The target was a DUF3151 domain-containing protein: MTETHPNLLATAVRVELPSDPAFDAIREAGKDGFLEVAARYPESSLVWALLAEACLRDDRLEMSISAYAYARTGYHRGLDALRRNGWKGSGQIPWEHVPNRGFLRCLWALSVAAGRIGEVEEQQRCAQFLRDSSEEAYRALAQ

The starting minibinder had this sequence: DTEAQNEAYEILYGKFQKYIKKNPDATPAEARAALEKFLEEEIEKHKGGEITTSDEALAYNIIFSVFIEDEDFRKSLLKN

In silico complex, binder last:
């Protein structure tokens, strides 16, 4: 049984992140290897989302734990970036704004990974947080 | 494993690049479907080997995020 508290201000505030700092390096990853890109740009939510999502394609416990760790990392780095860009703990984080997608993808990946390891309350919290932040993201990611 | 990740990327990228050159008018949806098919083939091909499902999936995620979502970069593949 879960309880939610509507945040009436959530729909009035939109946050749009700047371009992900790692995007150009990710595009060129074939030259330098992707883990080197991750080490260079640990503040990038997109880097962590790519890693987490890759692990989730494999349902073994080891991969679920890795996905959880990667998604948790990118989620928190994304929260840091959101706060620097005007996010106050609530508000819209639109999926249509491509630079927001690294955070939103980490948040969904964290929900999935939490569910796989039996952390049901965290799974539900993250899924609801995603929906509160962008219903469009939920529809795109939770298909 | 960096070496397995790089090998998975090179293989999948090569398949996708050849697809785009052969299908220059492919829509993003068609390109994504082709990439997903290549991914499934590579996962099966390397089942039980050093290249893991997560290595293959990382390659897919990079290509999707960079090439299918970035039209200018996708078109750059047609130059080679």
């Amino acid at each position: 049984m879960t309880e939610t508290h509507p945040n009436l201000l959530a729909t009035a505030v939109r946050v749009e992140l700047p371009s992900d700092p790692a995007f150009d390096a990710i595009r060129e990853a074939g030259k330098d290897g992707f883990l080197e890109v991750a080490a260079r740009y640990p503040e990038s939510s997109l880097v962590w989302a790519l890693l987490a999502e890759a692990c989730l394609r494999d349902d073994r416990l080891e991969m679920s734990i890795s996905a959880y760790a990667y998604a948790r990392t990118g989620y928190h780095r994304g929260l840091d970036a959101l706060r620097r860009n005007g996010w106050k703990g609530s508000g819209q984080i639109p999926w249509e704004h491509v630079p927001n997608r690294g955070f939103l993808r980490c948040l969904w990946a964290l929900s999935v990974a939490a569910g796989r390891i039996g952390e049901v309350e965290e799974q539900q919290r993250c899924a609801q947080f995603l929906r509160d932040s962008s219903e469009e993201a939920y529809r795109a990611l939770a298909q | 494993d960096t070496e397995a990740q790089n090998e998975a990327y090179e293989i999948l990228y090569g398949k996708f690049q050849k697809y785009i050159k052969k299908n220059p008018d492919a829509t993003p949806a068609e390109a994504r479907a082709a990439l997903e098919k290549f991914l499934e083939e590579e996962i099966e091909k390397h089942k039980g080997g050093e290249i893991t499902t997560s290595d293959e999936a990382l390659a897919y995620n990079i290509i999707f995020s960079v090439f299918i979502e970035d039209e200018d970069f996708r078109k750059s593949l047609l130059k080679n």

Every structure and binding outcome here was predicted by computation, and none was measured.

The first mutant, p.Tyr60Glu, was predicted to bind the target far worse than the starting design, which remained our reference. Tyr60, on binder helix 3, had only grazed the target's Arg57. The mutant could not be placed reliably, so its contacts offered no explanation.

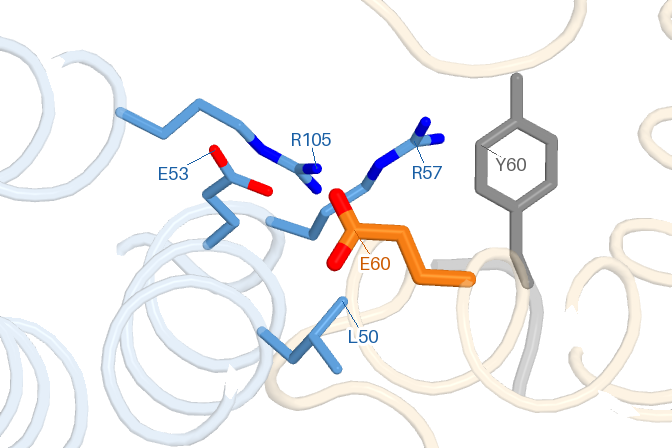
The p.Tyr60Glu mutant laid onto the reference pose, with the old side chain gray, the new one orange, and target Leu50, Glu53, Arg57 and Arg105 blue. The close-ups each come from a single predicted structure, whose polar contacts are dashed; some don't hold up in repeat predictions, and the text doesn't count them.

Relative to the reference, p.Asp70Asn weakened the predicted association. The binder's Asp70 sat in the loop after helix 3, just brushing target Phe23. Losing its charge may have mattered, but without a dependable model of the complex, that remained a guess.

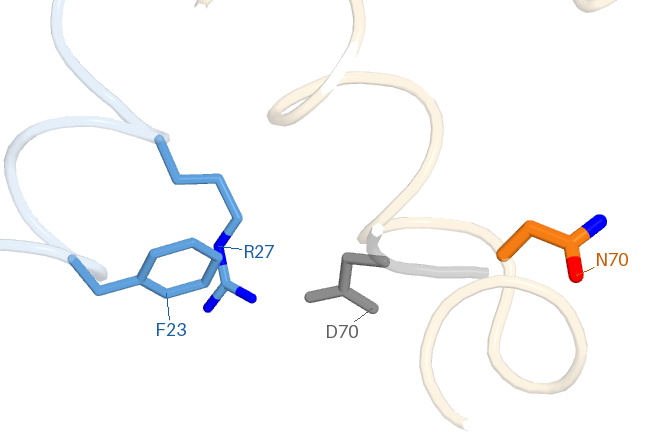
The p.Asp70Asn mutant overlaid on the reference pose, near target Phe23 and Arg27.

Owing to p.Asn6Asp, p.Ala57Phe, p.Ile62Trp and p.Glu69Arg together, the modelled complex weakened greatly. Binder Asn6 had made little contact, but Ala57 had rested against target Ala54 and Arg57, Ile62 against target Ile26 and Phe34, and Glu69 had paired with target Arg101. No reliable pose emerged. Crowding and charge repulsion were both plausible, but could not be separated.

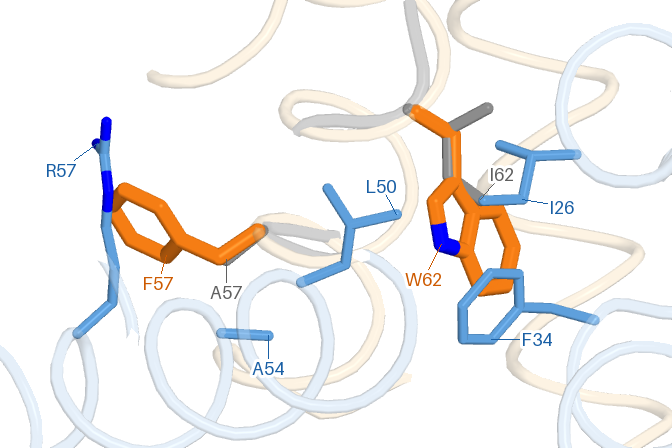
Mutations p.Ala57Phe and p.Ile62Trp on the reference pose, with target Ile26, Phe34, Ala54 and Arg57.

Modelling suggested that, upon p.Phe73Glu, the binder gained affinity. On helix 4, the phenylalanine had leaned against target Arg27. Glutamate kept that contact, reached target Phe23 and formed a salt bridge with the arginine, a possible source of the gain. This mutant became the reference.

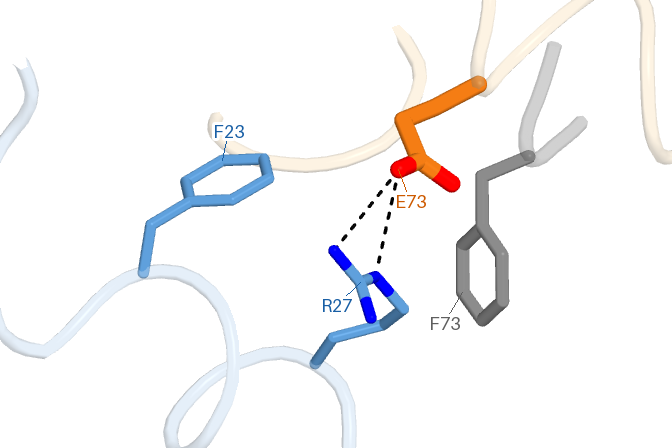
The p.Phe73Glu mutation beside target Phe23 and Arg27.

Predicted binding after p.Ser65Thr was better than that of the reference. Threonine preserved the hydrogen bond from helix 3 to target Arg105 and also met target Leu46. Its extra methyl group probably supplied nonpolar packing without sacrificing the hydroxyl. The mutation was carried forward.

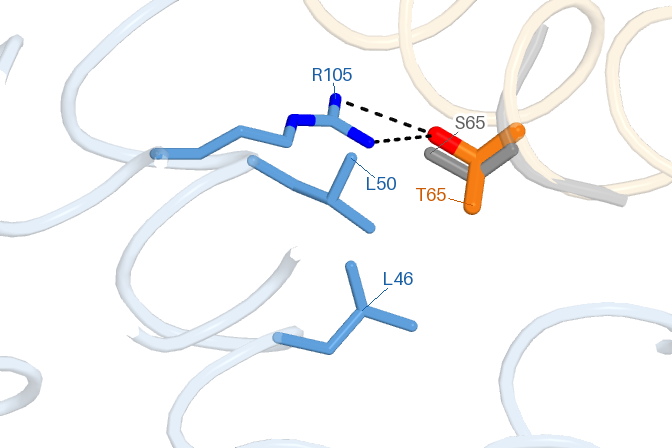
The p.Ser65Thr mutation with target Leu46, Leu50 and Arg105.

The p.Glu73Phe mutant was predicted to bind far better, and became the reference. The restored ring lay against target Arg27, giving up the salt bridge. Binder Glu69 traded bridges to target Arg101 and Arg105 for packing against Phe23 and Val98, while binder Thr53 reached target Asp58. The opposite swap had helped before Thr65 arrived, so context may have mattered, but the contacts did not explain the reversal.

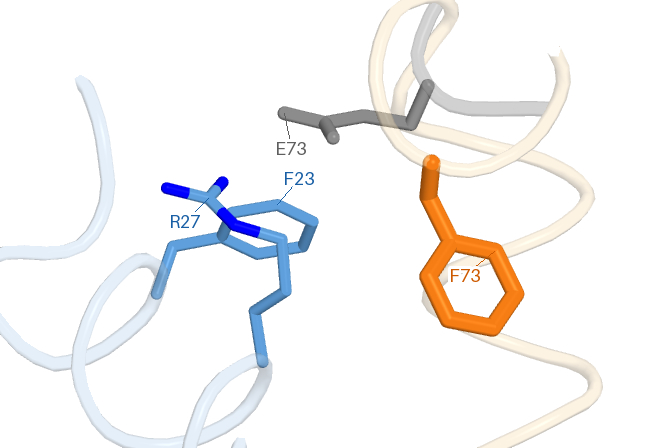
The p.Glu73Phe mutation beside target Phe23 and Arg27.

Relative to this reference, p.Asp70Ser greatly weakened the predicted association. By now, the loop aspartate touched target Phe23 and formed a salt bridge with target Arg27. Serine held neither contact, and the recent packing gains of binder Thr53 and Glu69 disappeared. In this setting, the charge seemed to anchor the loop.

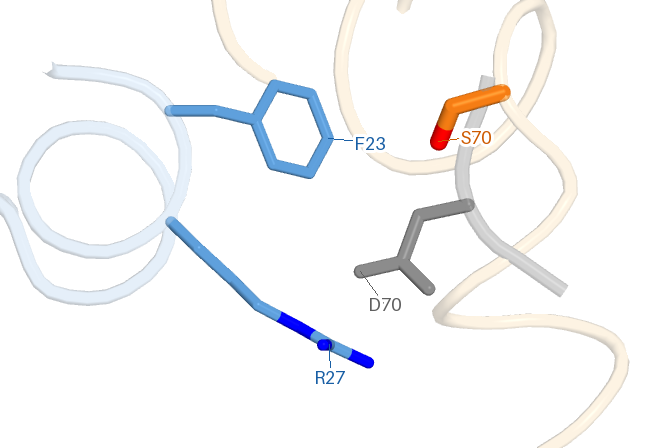
The p.Asp70Ser mutation near target Phe23 and Arg27.

With p.Tyr60Phe, the modelled complex held about as well as before, and the reference stayed. Either ring only skimmed target Arg57, and binder Arg32 came near that like charge at no evident cost. The hydroxyl appeared dispensable, whereas the earlier glutamate suggested that the ring, or a lack of charge, mattered.

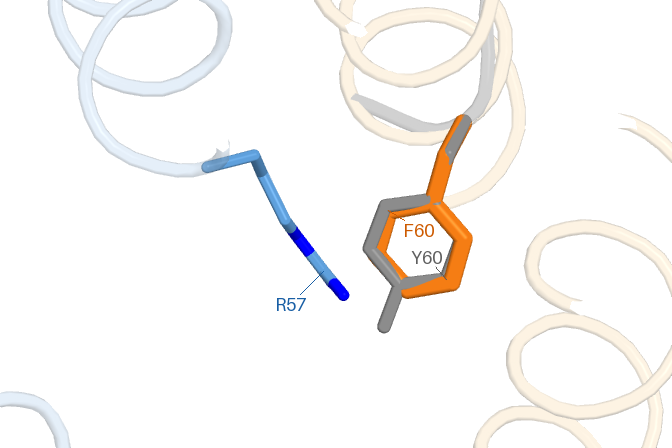
The p.Tyr60Phe mutation next to target Arg57.

Modelling suggested that, upon p.Asn61Leu, the binder lost much of its affinity. From helix 3, asparagine had hydrogen-bonded to the backbone of target Leu50. Leucine, whose side chain lacked any polar group, settled against target Glu53 and Ala54, while binder Leu58 lost target Leu51. A purely nonpolar residue seemed poorly suited here.

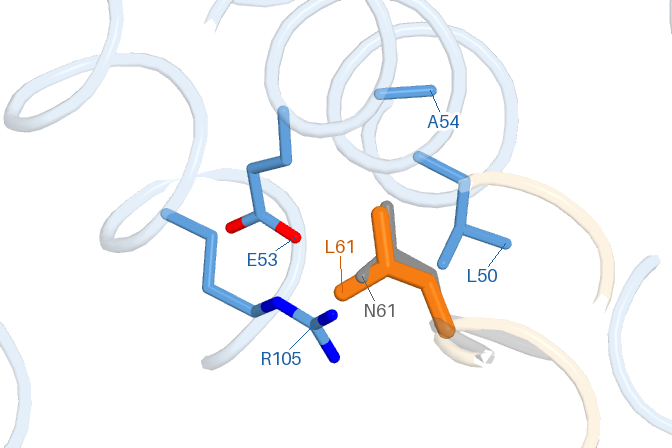
The p.Asn61Leu mutation among target Leu50, Glu53, Ala54 and Arg105.

Predicted binding after p.Leu39Tyr, p.Ser54Ala, p.Leu58Ile and p.Phe73Gly was far worse than that of the reference. Binder Tyr39 gained packing against target Arg57, and binder position 54 remained marginal. However, Ile58 no longer reached target Leu50, and Gly73 lost target Arg27. Those losses were plausible causes, though no single mutation could be blamed.

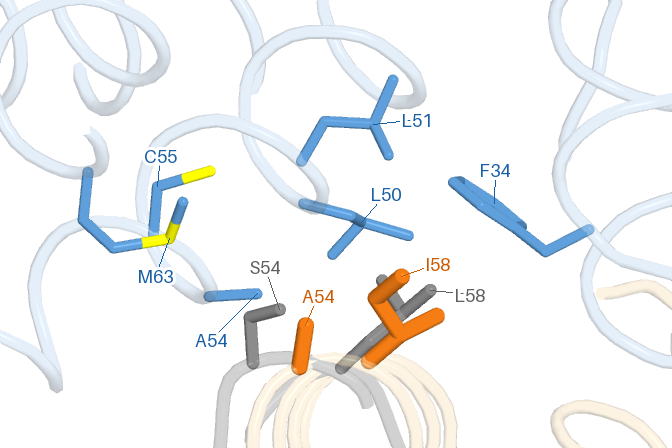
Mutations p.Leu58Ile and p.Ser54Ala with target Phe34, Leu50, Leu51, Ala54, Cys55 and Met63.

The p.Val66Leu mutant was predicted to bind about as well as the reference, and was not kept. The longer helix 3 side chain added target Ile26 to its contacts with Phe23 and Arg27. Meanwhile, binder Leu58 lost target Ala54 and binder Thr65 lost target Leu46, perhaps cancelling the benefit.

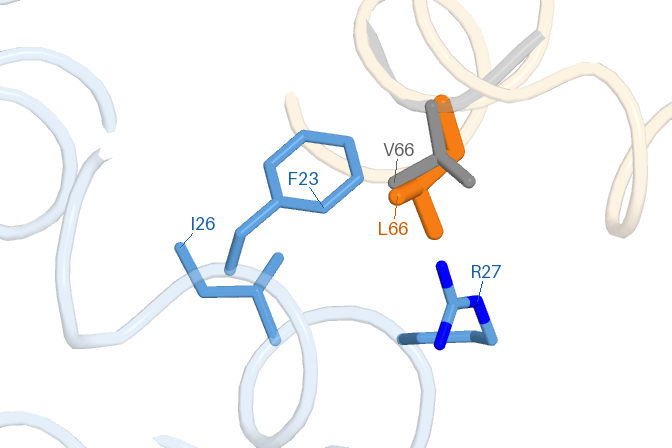
The p.Val66Leu mutation with target Phe23, Ile26 and Arg27.

Relative to the reference, p.Asp1Ser, p.Glu56Phe, p.Val66Leu and p.Asp70Ser together strengthened the predicted association, and all four were carried forward. Binder positions 1 and 56 made no lasting target contact before or after. Leu66 again reached target Ile26, while Ser70 kept target Phe23 but lost the Arg27 bridge. Elsewhere, binder Gln5 met target Leu35, Leu39 met target Arg57, and Glu69 paired again with target Arg101. Alone, Leu66 had been neutral and Ser70 very costly, so the gain could be credited only to the set.

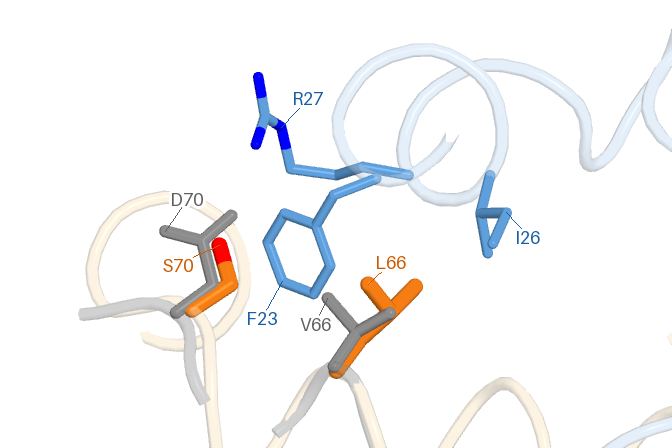
Mutations p.Val66Leu and p.Asp70Ser beside target Phe23, Ile26 and Arg27.

With p.Leu39Val, the modelled complex remained about as stable, leaving the reference unchanged. The shorter side chain on helix 2 scarcely reached target Arg57, where leucine had packed, while binder Leu58 regained target Ala54. Close packing from position 39 appeared optional.

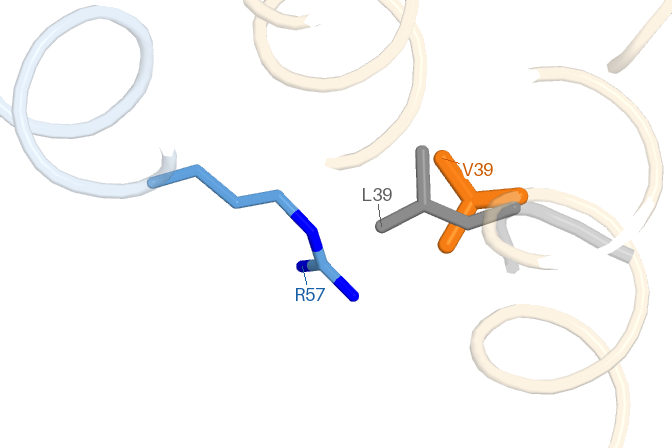
The p.Leu39Val mutation near target Arg57.

Modelling suggested that, upon p.Asn61His, the binder retained its affinity, though the mutation was not adopted. Histidine gave up the hydrogen bond to target Leu50 and lay against target Glu53, while binder Glu40 paired with target Arg57. That hydrogen bond was apparently replaceable, and histidine's polarity may explain why it fared better than leucine.

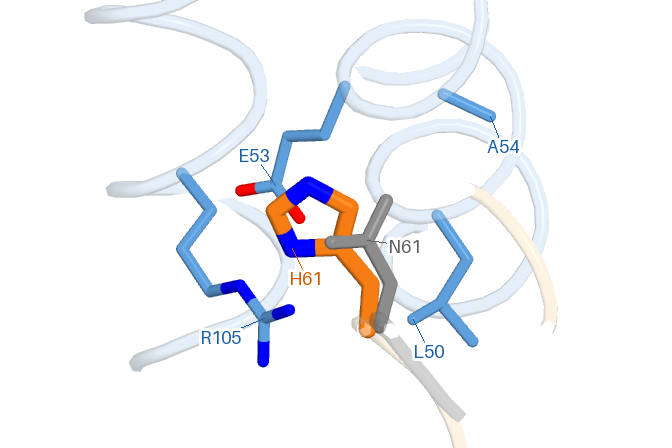
The p.Asn61His mutation among target Leu50, Glu53, Ala54 and Arg105.

Predicted binding after p.Gln5Met, p.Ile68Val, p.Ser70Lys and p.Asp72Glu was far worse than that of the reference. Binder position 5 shifted from target Leu35 to Phe34, and position 68 still only brushed target Arg101. Lys70 and Glu72 formed salt bridges with target Asp24 and Arg27, respectively, but the lysine also approached that arginine's positive charge. Repulsion may have contributed, although it was not isolated.

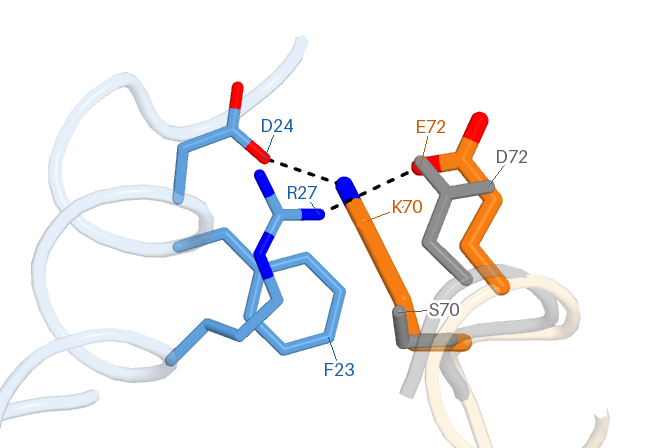
Mutations p.Ser70Lys and p.Asp72Glu with target Phe23, Asp24 and Arg27.

The p.Ala57Val mutant was predicted to bind far worse than the reference. Like alanine, valine on helix 3 touched target Ala54 and Arg57, but binder Leu39 and Thr53 both lost their hold on that arginine. The branched side chain probably crowded a spot where the two proteins sat close together.

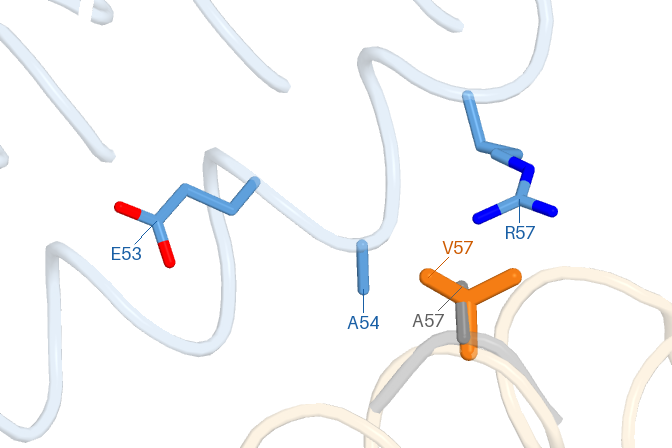
The p.Ala57Val mutation facing target Glu53, Ala54 and Arg57.

Relative to the reference, p.Thr53Ile left the predicted association much the same, and was not retained. Isoleucine on helix 3 kept threonine's contact with target Arg57 and added Asp58, while binder Leu66 lost target Ile26. Either branched side chain seemed adequate, with or without a hydroxyl.

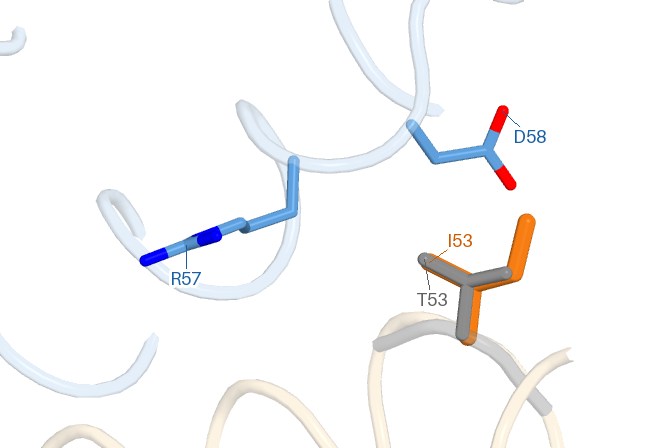
The p.Thr53Ile mutation beside target Arg57 and Asp58.

Owing to p.Ile62Ser, the modelled complex weakened greatly. Serine on helix 3 still touched target Phe34, but a small polar group presumably covered that ring less well than isoleucine had. The interface also shifted: binder Asn6 engaged target Gly30, while Gln5 lost target Leu35 and Leu39 lost target Arg57.

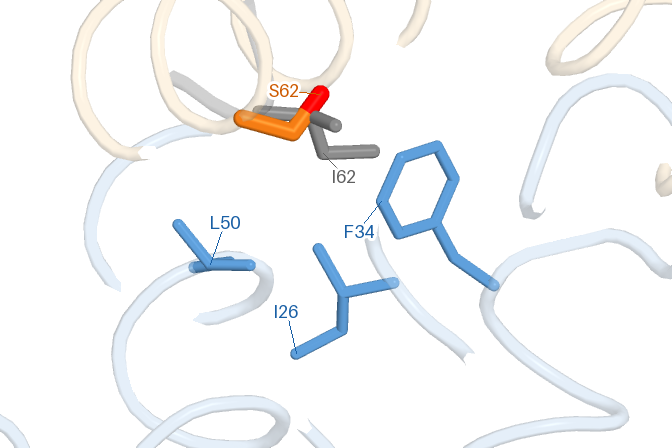
The p.Ile62Ser mutation with target Ile26, Phe34 and Leu50.

The best design overall therefore carried p.Asp1Ser, p.Glu56Phe, p.Ser65Thr, p.Val66Leu and p.Asp70Ser. It had a confidently modelled interface and was predicted to bind far better than the start. Its sequence was: STEAQNEAYEILYGKFQKYIKKNPDATPAEARAALEKFLEEEIEKHKGGEITTSDFALAYNIIFTLFIESEDFRKSLLKN

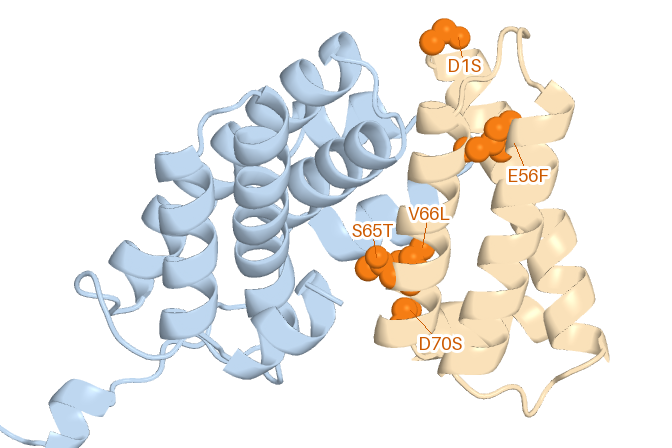
The whole final complex, with the target pale blue, the binder pale orange, and side chains differing from the start as orange spheres.

So what did this target want from a binder? The predictions favored an interface carried by helix 3, with nonpolar Leu58 and Ile62 against target Phe34, and valine or leucine at 66 against target Phe23 and Arg27. They favored a small alanine at 57, polar asparagine or histidine at 61, and threonine at 65 to hydrogen-bond with target Arg105. In the best model, binder Glu69 paired with target Arg101, and Phe73, preferred to glutamate once Thr65 was present, lay against target Arg27. Binder position 60 accepted either aromatic ring tried, and positions 39 and 53 tolerated modest changes.

The predictions disfavored added bulk at binder position 57, glutamate at 60, leucine at 61 and serine at 62. At 70, they favored aspartate over either single replacement, and accepted serine only in the company of other mutations.